Fitting an antibody to a bacterial helix-turn-helix protein

An arginine on one of the target's helices offers its backbone for hydrogen bonding, and two heavy-chain loops of the starting antibody meet it there. The target is a bacterial HTH cro/C1-type domain-containing protein.

Target sequence: MGLILKNRLKELRARDGINQTELAKLTGVSRQTISLIERGEYTPSVIIAMKVSQVFKESLENVFSLVSTEE

Starting antibody Fv: VH: EVKLLESGPGLVAPSESLSITCTISGFSLTNSAVSWIRQPPGKGLEWLGVIRGSGSKAFNSLFKSRLSITRDNSKSQVFLEMDSLQTDDTAMYYCAKSTAEIGFDYWGQGTSVTVSS VL: EIVMTQSPKFMSTSIGDRVNITCKATQNIKDDVTWYQQKPGQSPQALIFLASKRVTGVPARFTGSGSGTDFTLTINNVKSEDLADYFCLQDYNGPRTFGSGTKLEIK

Computed backbone of the complex, before any changes:
């Protein structure tokens, strides 16, 4: 019973040819942090999430979405 | 399955222009980055440039003044144009698709271009 | 641009041998190295990404190591089908650049 934050980082990195290292540099975090976000093991701050979305030129809601664990 | 296939002129005279078409299948150009890479005979690989899913582009600065990369999403084609060819532009030309983990994961078979009078 | 200095340029070896191929980067590129194999008449295929991670389907005798500036591709128990050119790619910054390549010949 809760919320899971889903993301499109892996998809969008493939779309734009951006590896985790480049995304990390552009957003001011470590590559390991990007990896954790992608796997859903770290919930980014709103500032980091907005920076990520801006790198891909997408709205925040197009990159991150909340999903209920109860369907 | 992901496939890429290059088609080019084969032989180009010095000072002329090169046009190569990369025809893709198994993925959408709006969802993937496609790069052009060449390999001169007996030498290493040189990255030329990329067109991304968004349509944005980046070029190797050594070639930027002579290169144009465009695409037609409805035909699943990426185009490489290169001006002012010289004999040292003789190479095998490849298009390649990145995945999230591997920068050039799927490659076409390549098309040979010889610059000779 | 980041220069990848690859050695050796040529290597002749016997089946069953262990082979080391090195790439040295002109700056710290962390682990953003991909190793490629190019068999005669074929396009390149990725073997190792992120310096040490094997691409699915690549035999375990291929291993990658190193970080920062010095990277090694190791081929253990060389087989006849390993006849190829091998090269590294840096995917860290700027224009992507490749090592000059190593031609592996089997005696």
């Amino acid at each position: 019973m809760g919320l899971i934050l889903k993301n499109r980082l892996k998809e969008l990195r493939a779309r734009d040819g951006i590896n985790q290292t480049e995304l990390a540099k552009l957003t001011g975090v470590s590559r390991q942090t990007i990896s954790l976000i992608e796997r859903g093991e770290y919930t980014p701050s709103v500032i980091i999430a907005m920076k990520v979305s801006q790198v891909f030129k997408e709205s925040l809601e197009n990159v991150f979405s909340l999903v209920s664990t109860e369907e | 399955e992901v496939k890429l296939l290059e088609s080019g002129p084969g032989l180009v005279a010095p000072s002329e222009s090169l046009s190569i078409t990369c025809t893709i299948s198994g993925f959408s150009l709006t969802n993937s980055a496609v790069s052009w890479i060449r390999q001169p005979p007996g030498k290493g690989l040189e990255w030329l440039g990329v067109i991304r899913g968004s349509g944005s582009k980046a070029f190797n600065s050594l070639f930027k003044s002579r290169l144009s990369i465009t695409r037609d999403n409805s035909k699943s084609q990426v185009f490489l144009e290169m001006d002012s060819l010289q004999t040292d532009d003789t190479a095998m030309y490849y298009c390649a698709k990145s995945t999230a983990e591997i920068g050039f994961d799927y490659w076409g078979q390549g098309t040979s271009v010889t610059v000779s009078s | 641009e980041i220069v990848m200095t690859q050695s050796p340029k040529f290597m002749s070896t016997s089946i069953g041998d262990r082979v080391n191929i090195t790439c040295k980067a002109t700056q710290n590129i962390k682990d953003d190295v991909t190793w490629y194999q190019q068999k005669p008449g074929q396009s390149p295929q990725a073997l190792i990404f992120l310096a040490s991670k094997r691409v699915t389907g690549v035999p375990a005798r291929f291993t990658g190591s190193g970080s920062g500036t010095d990277f090694t591709l190791t081929i253990n128990n060389v087989k006849s089908e390993d006849l190829a050119d091998y090269f590294c790619l840096q995917d860290y910054n700027g224009p992507r650049t490749f090592g000059s390549g190593t031609k592996l010949e089997i005696k």

That arginine is Arg15. The prefixes H: and L: mark the antibody's heavy and light chains, each numbered sequentially, and unprefixed residues belong to the target. All structures and effects of substitutions here are computed, not measured. Each design modifies the best so far, the incumbent, and is compared with it.

Problem: L:Gly94, in CDR-L3, has no lasting target contact. What does glutamate in its place do?

Solution: The design comes out far behind in the prediction, with no reliable binding pose. The loop may need glycine's flexibility, or the new acid may repel nearby Glu22.

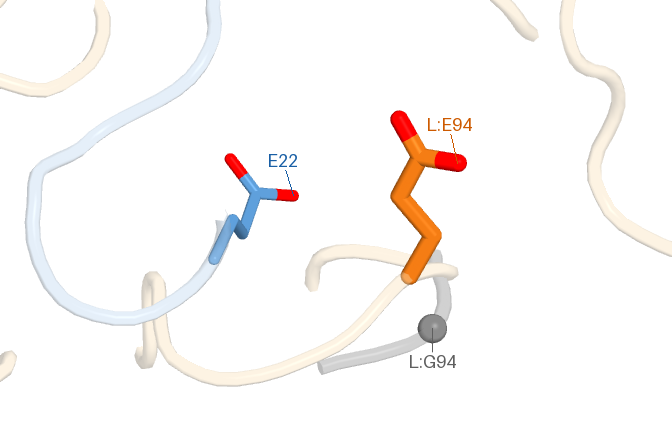
Glutamate in place of L:Gly94 near Glu22, with the old side chain gray, the new orange and target residues blue. These views use one predicted model apiece and draw its polar contacts as dashes; the discussion ignores those that don't recur across predictions.

Problem: L:Asp31 forms a salt bridge with Arg31, L:Asp32 hydrogen-bonds to Thr21, H:Ser54 grazes Asp16 and H:Thr99 grazes Ala14. What follows from glutamine in place of the first three and methionine in place of the last?

Solution: The prediction puts this far behind and leaves its placement uncertain. Removing acids near Arg31 may hurt, but no substitution is isolated.

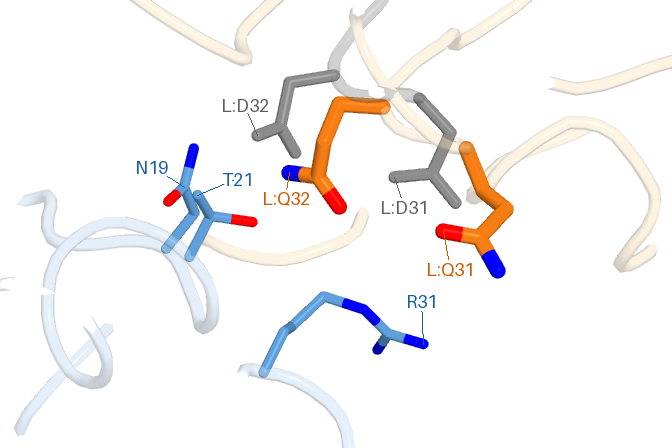
Glutamine in place of L:Asp31 and L:Asp32, with Asn19, Thr21 and Arg31.

Problem: H:Ala100 rests on Lys10 and bonds through its backbone to Arg13. H:Thr30 and H:Asn31 skim Arg15, and L:Asn93 skims Lys25. How do aspartate, tyrosine, glutamate and methionine, respectively, fare in their places?

Solution: They come out far behind, without a dependable modelled pose. Aspartate could crowd the spot alanine fills, though the others may be responsible.

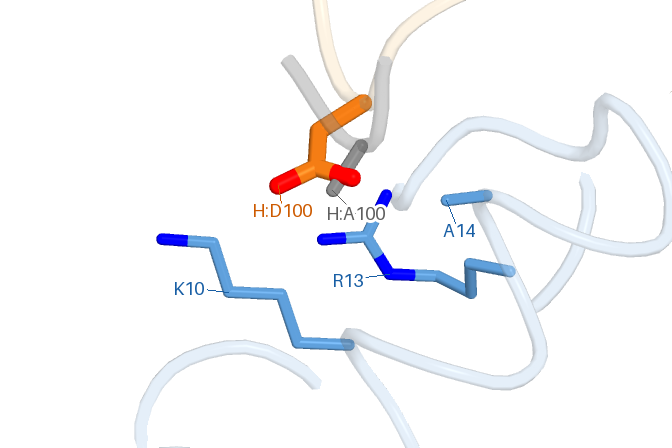
Aspartate in place of H:Ala100, with Lys10, Arg13 and Ala14.

Problem: H:Asn31 and H:Ser32 both brush Ala14 and Arg15. What about serine in place of the first and alanine in place of the second?

Solution: The prediction is about level, so the incumbent stays. Both contacts remain light, while H:Ala100 shifts its packing from Lys10 to Arg13 and Ala14. These polar side chains apparently contribute little.

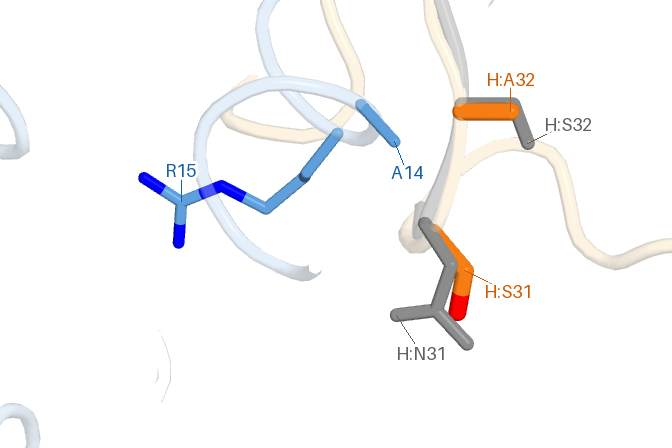
Serine in place of H:Asn31 and alanine in place of H:Ser32, with Ala14 and Arg15.

Problem: H:Gly53 bonds backbone to backbone with Arg15, H:Ser98 grazes Gly17, L:Asp32 bonds to Thr21, and L:Tyr92 lies against Thr21 and Lys25. What happens with glutamate, tyrosine, phenylalanine and arginine, respectively, in their places?

Solution: The design falls far behind, and no convincing complex is predicted. Several close contacts change together, obscuring the cause.

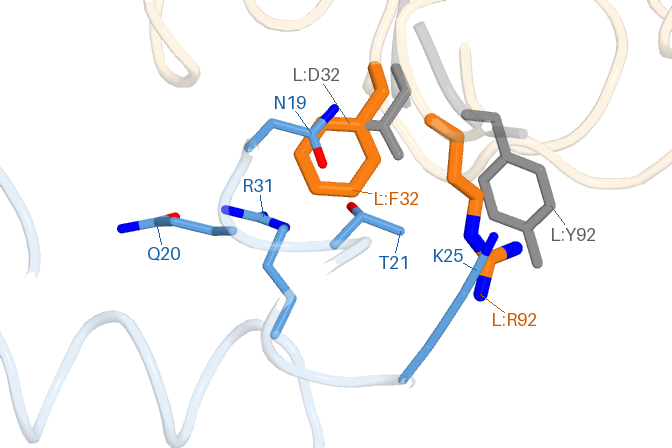
Arginine in place of L:Tyr92 and phenylalanine in place of L:Asp32, overlaid on the earlier pose, with Thr21, Lys25 and Arg31.

Problem: H:Ser98, in CDR-H3, only just reaches Gly17. What does methionine in its place do?

Solution: It comes out ahead in the prediction and becomes the incumbent. Methionine settles against Gly17, H:Ala33 gains a backbone bond to Ala14, and packing improves at Arg13 and Asn19. A flexible, nonpolar side chain plausibly fills the space glycine leaves open.

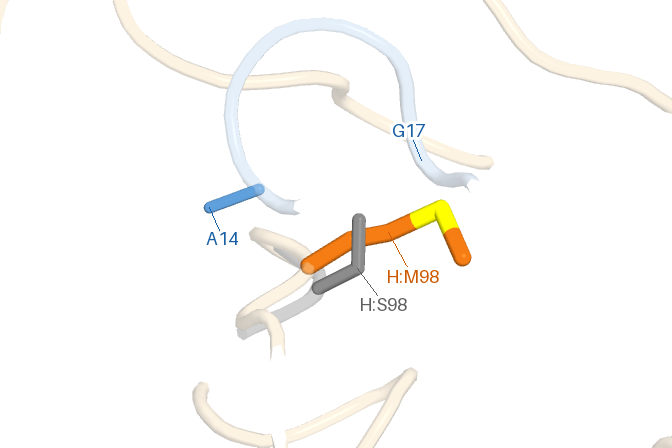
Methionine in place of H:Ser98, with Ala14 and Gly17.

Problem: Neither H:Ala58 nor L:Lys30 contacts the target consistently. What comes of valine in place of the alanine and leucine in place of the lysine?

Solution: The prediction moves ahead, and both are kept. Neither makes steady contact, but L:Asp32 gains a salt bridge with Arg31, while L:Asp91 loses its packing on Asn19. Removing lysine's positive charge may ease the arginine's approach, though valine could also matter.

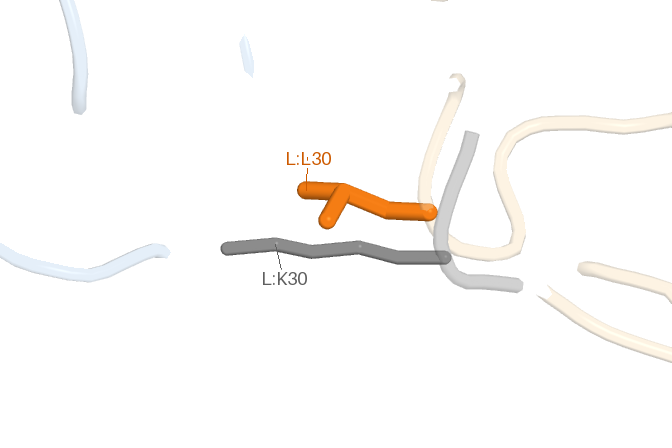
Leucine in place of L:Lys30, with no target residue close enough to draw.

Problem: H:Ser32 brushes Ala14 and Arg15, L:Asp91 hydrogen-bonds to Asn19, L:Asn93 now bonds to Lys25, and L:Pro95 has no regular contact. How do alanine, asparagine, aspartate and glutamine, respectively, fare in their places?

Solution: Together they come out ahead in the prediction, and all are carried forward. L:Asn91 keeps only the backbone bond to Asn19, and L:Asp93 merely grazes Lys25. H:Gly53 and H:Ser54 gain backbone bonds to Asp16, and H:Arg52 meets Ile18. H:Met98's packing lapses, as do the bonds from H:Ala33 to Ala14 and H:Arg52 to Asp16. CDR-H2 may sit better, but no single substitution can be credited.

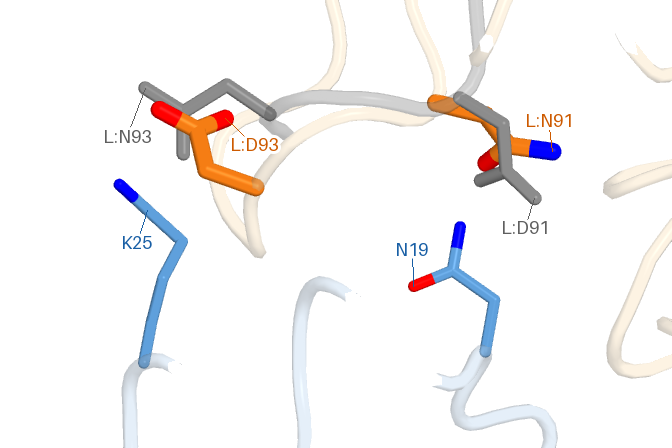
Asparagine in place of L:Asp91 and aspartate in place of L:Asn93, with Asn19 and Lys25.

Problem: L:Asp31 pairs with Arg31, which L:Leu50 skims. What about asparagine in place of the aspartate and isoleucine in place of the leucine?

Solution: The predicted result is a near tie, and neither is kept. Asparagine hydrogen-bonds to Arg31, while isoleucine loses touch. The remaining acid, L:Asp32, may satisfy the charge.

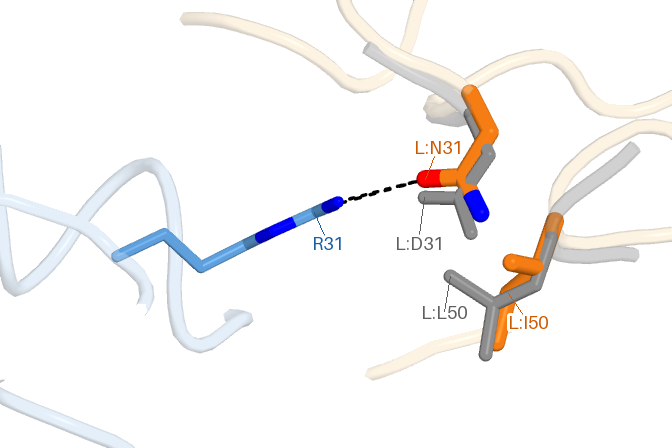
Asparagine in place of L:Asp31 and isoleucine in place of L:Leu50, with Arg31.

Problem: L:Asp32 bonds to Thr21 and pairs with Arg31. What does arginine in its place do?

Solution: The design comes out far behind in the prediction. Both interactions vanish, the new positive charge sits near Arg31, and even H:Gly53 loses its bond to Arg15. Losing the acid, compounded by repulsion, probably unseats the antibody.

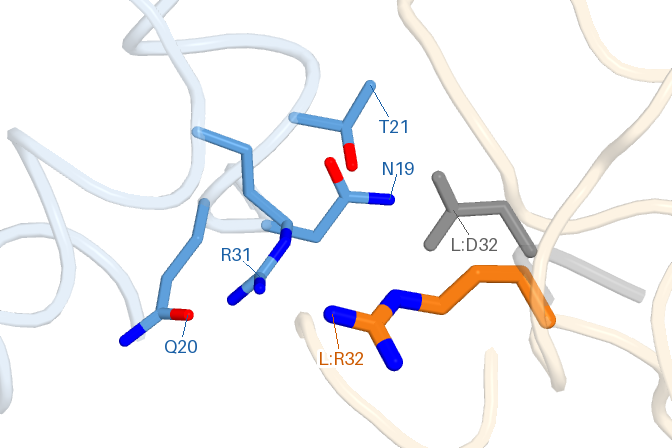
Arginine in place of L:Asp32, with Asn19, Thr21 and Arg31.

Problem: H:Asn31 grazes Ala14 and Arg15, while H:Gly53 bonds through its backbone to Arg15 and Asp16. What follows from valine in place of the asparagine and proline in place of the glycine?

Solution: The pair lands behind in the prediction. Valine only skims Arg15. Proline presses on Arg15 and Asp16 without bonding, and H:Ser54 loses its bond too. Proline's lack of a backbone NH is a likely contributor.

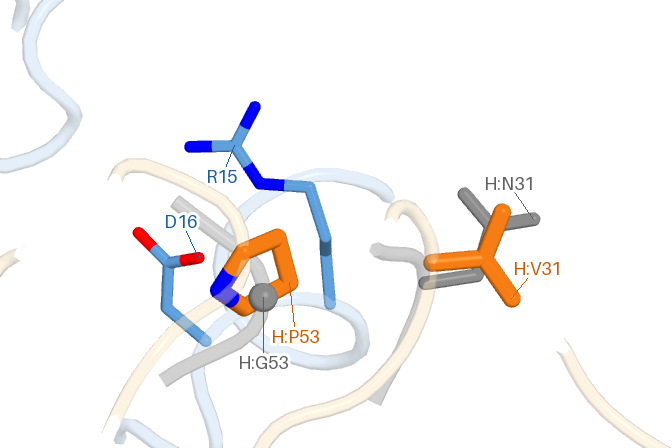
Proline in place of H:Gly53 and valine in place of H:Asn31, with Arg15 and Asp16.

Problem: L:Leu30 now leans on Arg31, and L:Asn91 bonds through its backbone to Asn19. What about glutamate in place of the leucine and aspartate in place of the asparagine?

Solution: The prediction places this behind the incumbent. Yet glutamate forms a salt bridge with Arg31, aspartate adds a bond to Asn19, and L:Tyr92 bonds to Lys25. The contacts do not explain the setback.

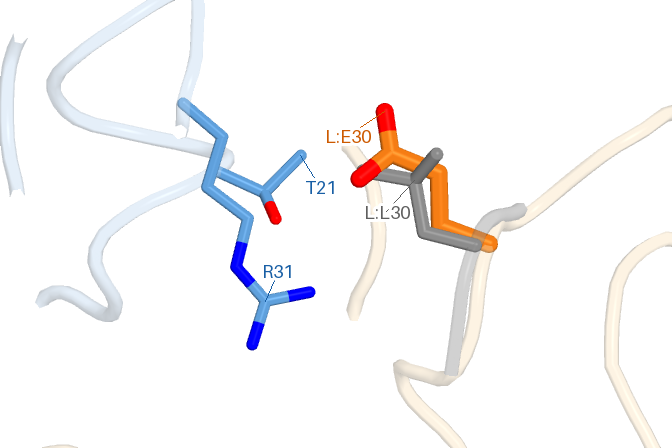
Glutamate in place of L:Leu30, with Thr21 and Arg31.

Problem: L:Leu50 lightly touches Arg31. What does isoleucine in its place do alone?

Solution: It comes out about even in the prediction and is not adopted. The touch disappears, suggesting it matters little.

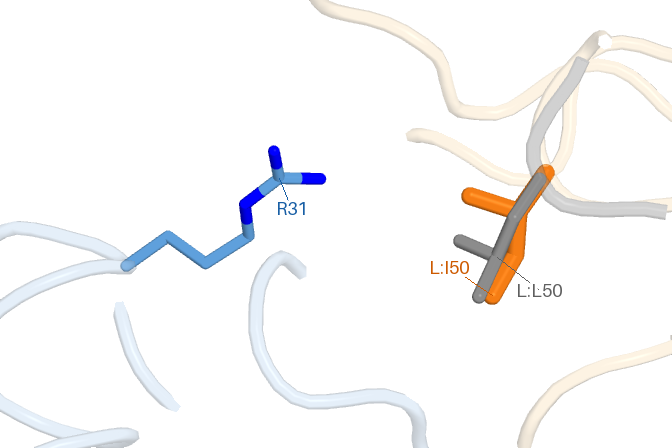
Isoleucine in place of L:Leu50, with Arg31.

Problem: H:Arg52 lies along Asp16 and Ile18 and forms a salt bridge with Glu22. How does tyrosine in its place fare?

Solution: This lone substitution drops the design far behind, with no trustworthy predicted pose. A rigid, neutral ring presumably cannot match arginine's reach and charge between these acids.

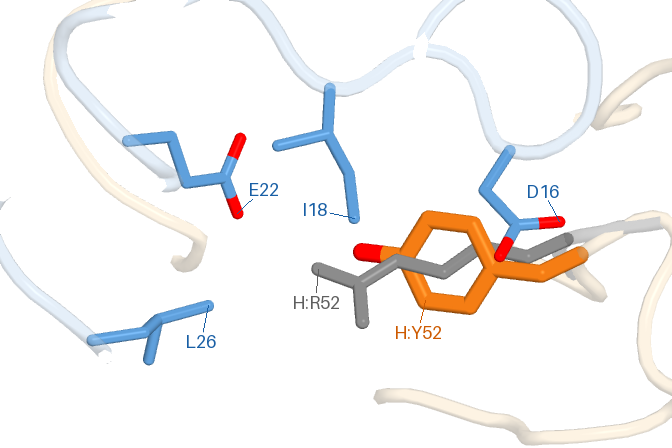
Tyrosine in place of H:Arg52, with Asp16, Ile18 and Glu22.

Problem: H:Gly53 bonds to Arg15 and Asp16, and H:Ala100 rests on Arg13. What happens with asparagine in place of the glycine and serine in place of the alanine?

Solution: They come out far behind in the prediction. Serine still rests on Arg13 and asparagine bonds to Asp16, but the backbone bonds of H:Gly53 and H:Ser54 are gone. A side chain may disturb this turn, though serine could share responsibility.

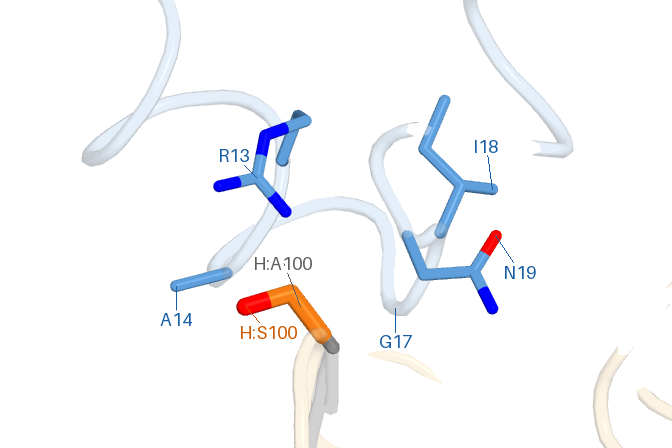
Serine in place of H:Ala100, with Arg13, Ala14 and Gly17.

Problem: L:Tyr92 covers Thr21 and Lys25. What does phenylalanine in its place do?

Solution: The prediction hardly moves, and tyrosine stays. Phenylalanine covers the same residues, so the hydroxyl seems dispensable.

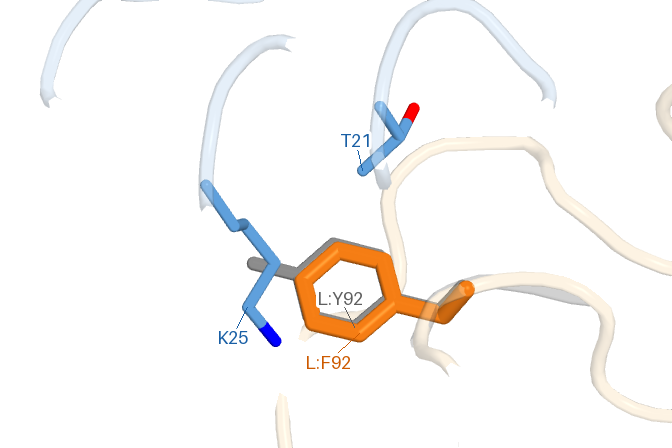
Phenylalanine in place of L:Tyr92, with Thr21 and Lys25.

Problem: H:Ala32 grazes Arg15, H:Gly53 bonds to Arg15 and Asp16, H:Glu101 pairs with Arg13, and L:Leu30 leans on Arg31. How do tyrosine, alanine, leucine and methionine, respectively, fare in their places?

Solution: The design comes out far behind, with no settled pose predicted. Crowding near Arg15 and removal of the acid facing Arg13 are both plausible causes.

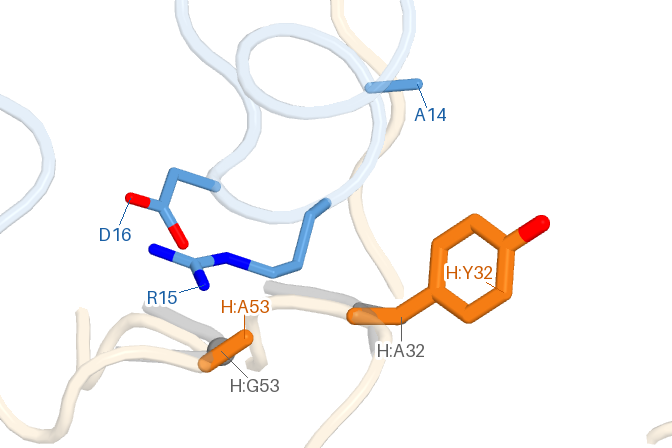
Alanine in place of H:Gly53 and tyrosine in place of H:Ala32, with Ala14, Arg15 and Asp16.

The best design overall carries H:Ala32, H:Val58, H:Met98, L:Leu30, L:Asn91, L:Asp93 and L:Gln95. It comes out far ahead of the start in the prediction, with a confidently modelled interface.

Final sequence: VH: EVKLLESGPGLVAPSESLSITCTISGFSLTNAAVSWIRQPPGKGLEWLGVIRGSGSKVFNSLFKSRLSITRDNSKSQVFLEMDSLQTDDTAMYYCAKMTAEIGFDYWGQGTSVTVSS VL: EIVMTQSPKFMSTSIGDRVNITCKATQNILDDVTWYQQKPGQSPQALIFLASKRVTGVPARFTGSGSGTDFTLTINNVKSEDLADYFCLQNYDGQRTFGSGTKLEIK

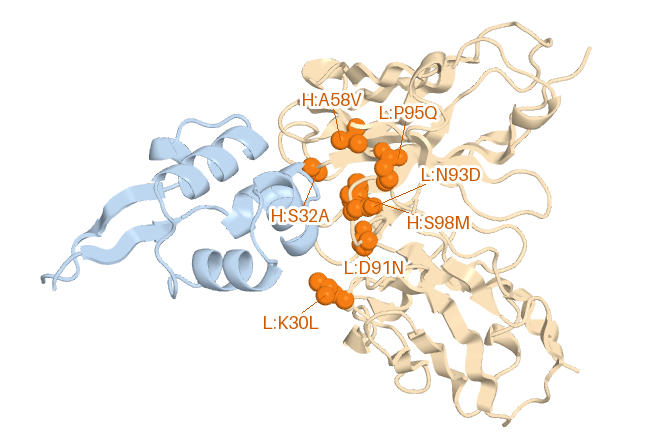
The final complex, with the target pale blue, the antibody pale orange and side chains that differ from the start as orange spheres.

Against this target, the predictions favor small residues, H:Ala33 and H:Gly53, bonding to the backbone of Arg15, with H:Ser54 meeting Asp16. Every design replacing H:Gly53 falls behind, though always alongside other substitutions. They favor complementary charges: H:Arg52 and L:Arg96 toward Glu22, H:Glu101 toward Arg13, and L:Asp32 toward Arg31, where neighbouring L:Asp31 can apparently be neutral.

They also favor an aromatic ring at L:92 over Thr21 and Lys25, methionine over serine at H:98, and keeping small H:Ala100 against Arg13. The changes to avoid are positive charge facing Arg31, tyrosine in place of H:Arg52 and glutamate in place of L:Gly94. An extra salt bridge does not guarantee stronger predicted binding.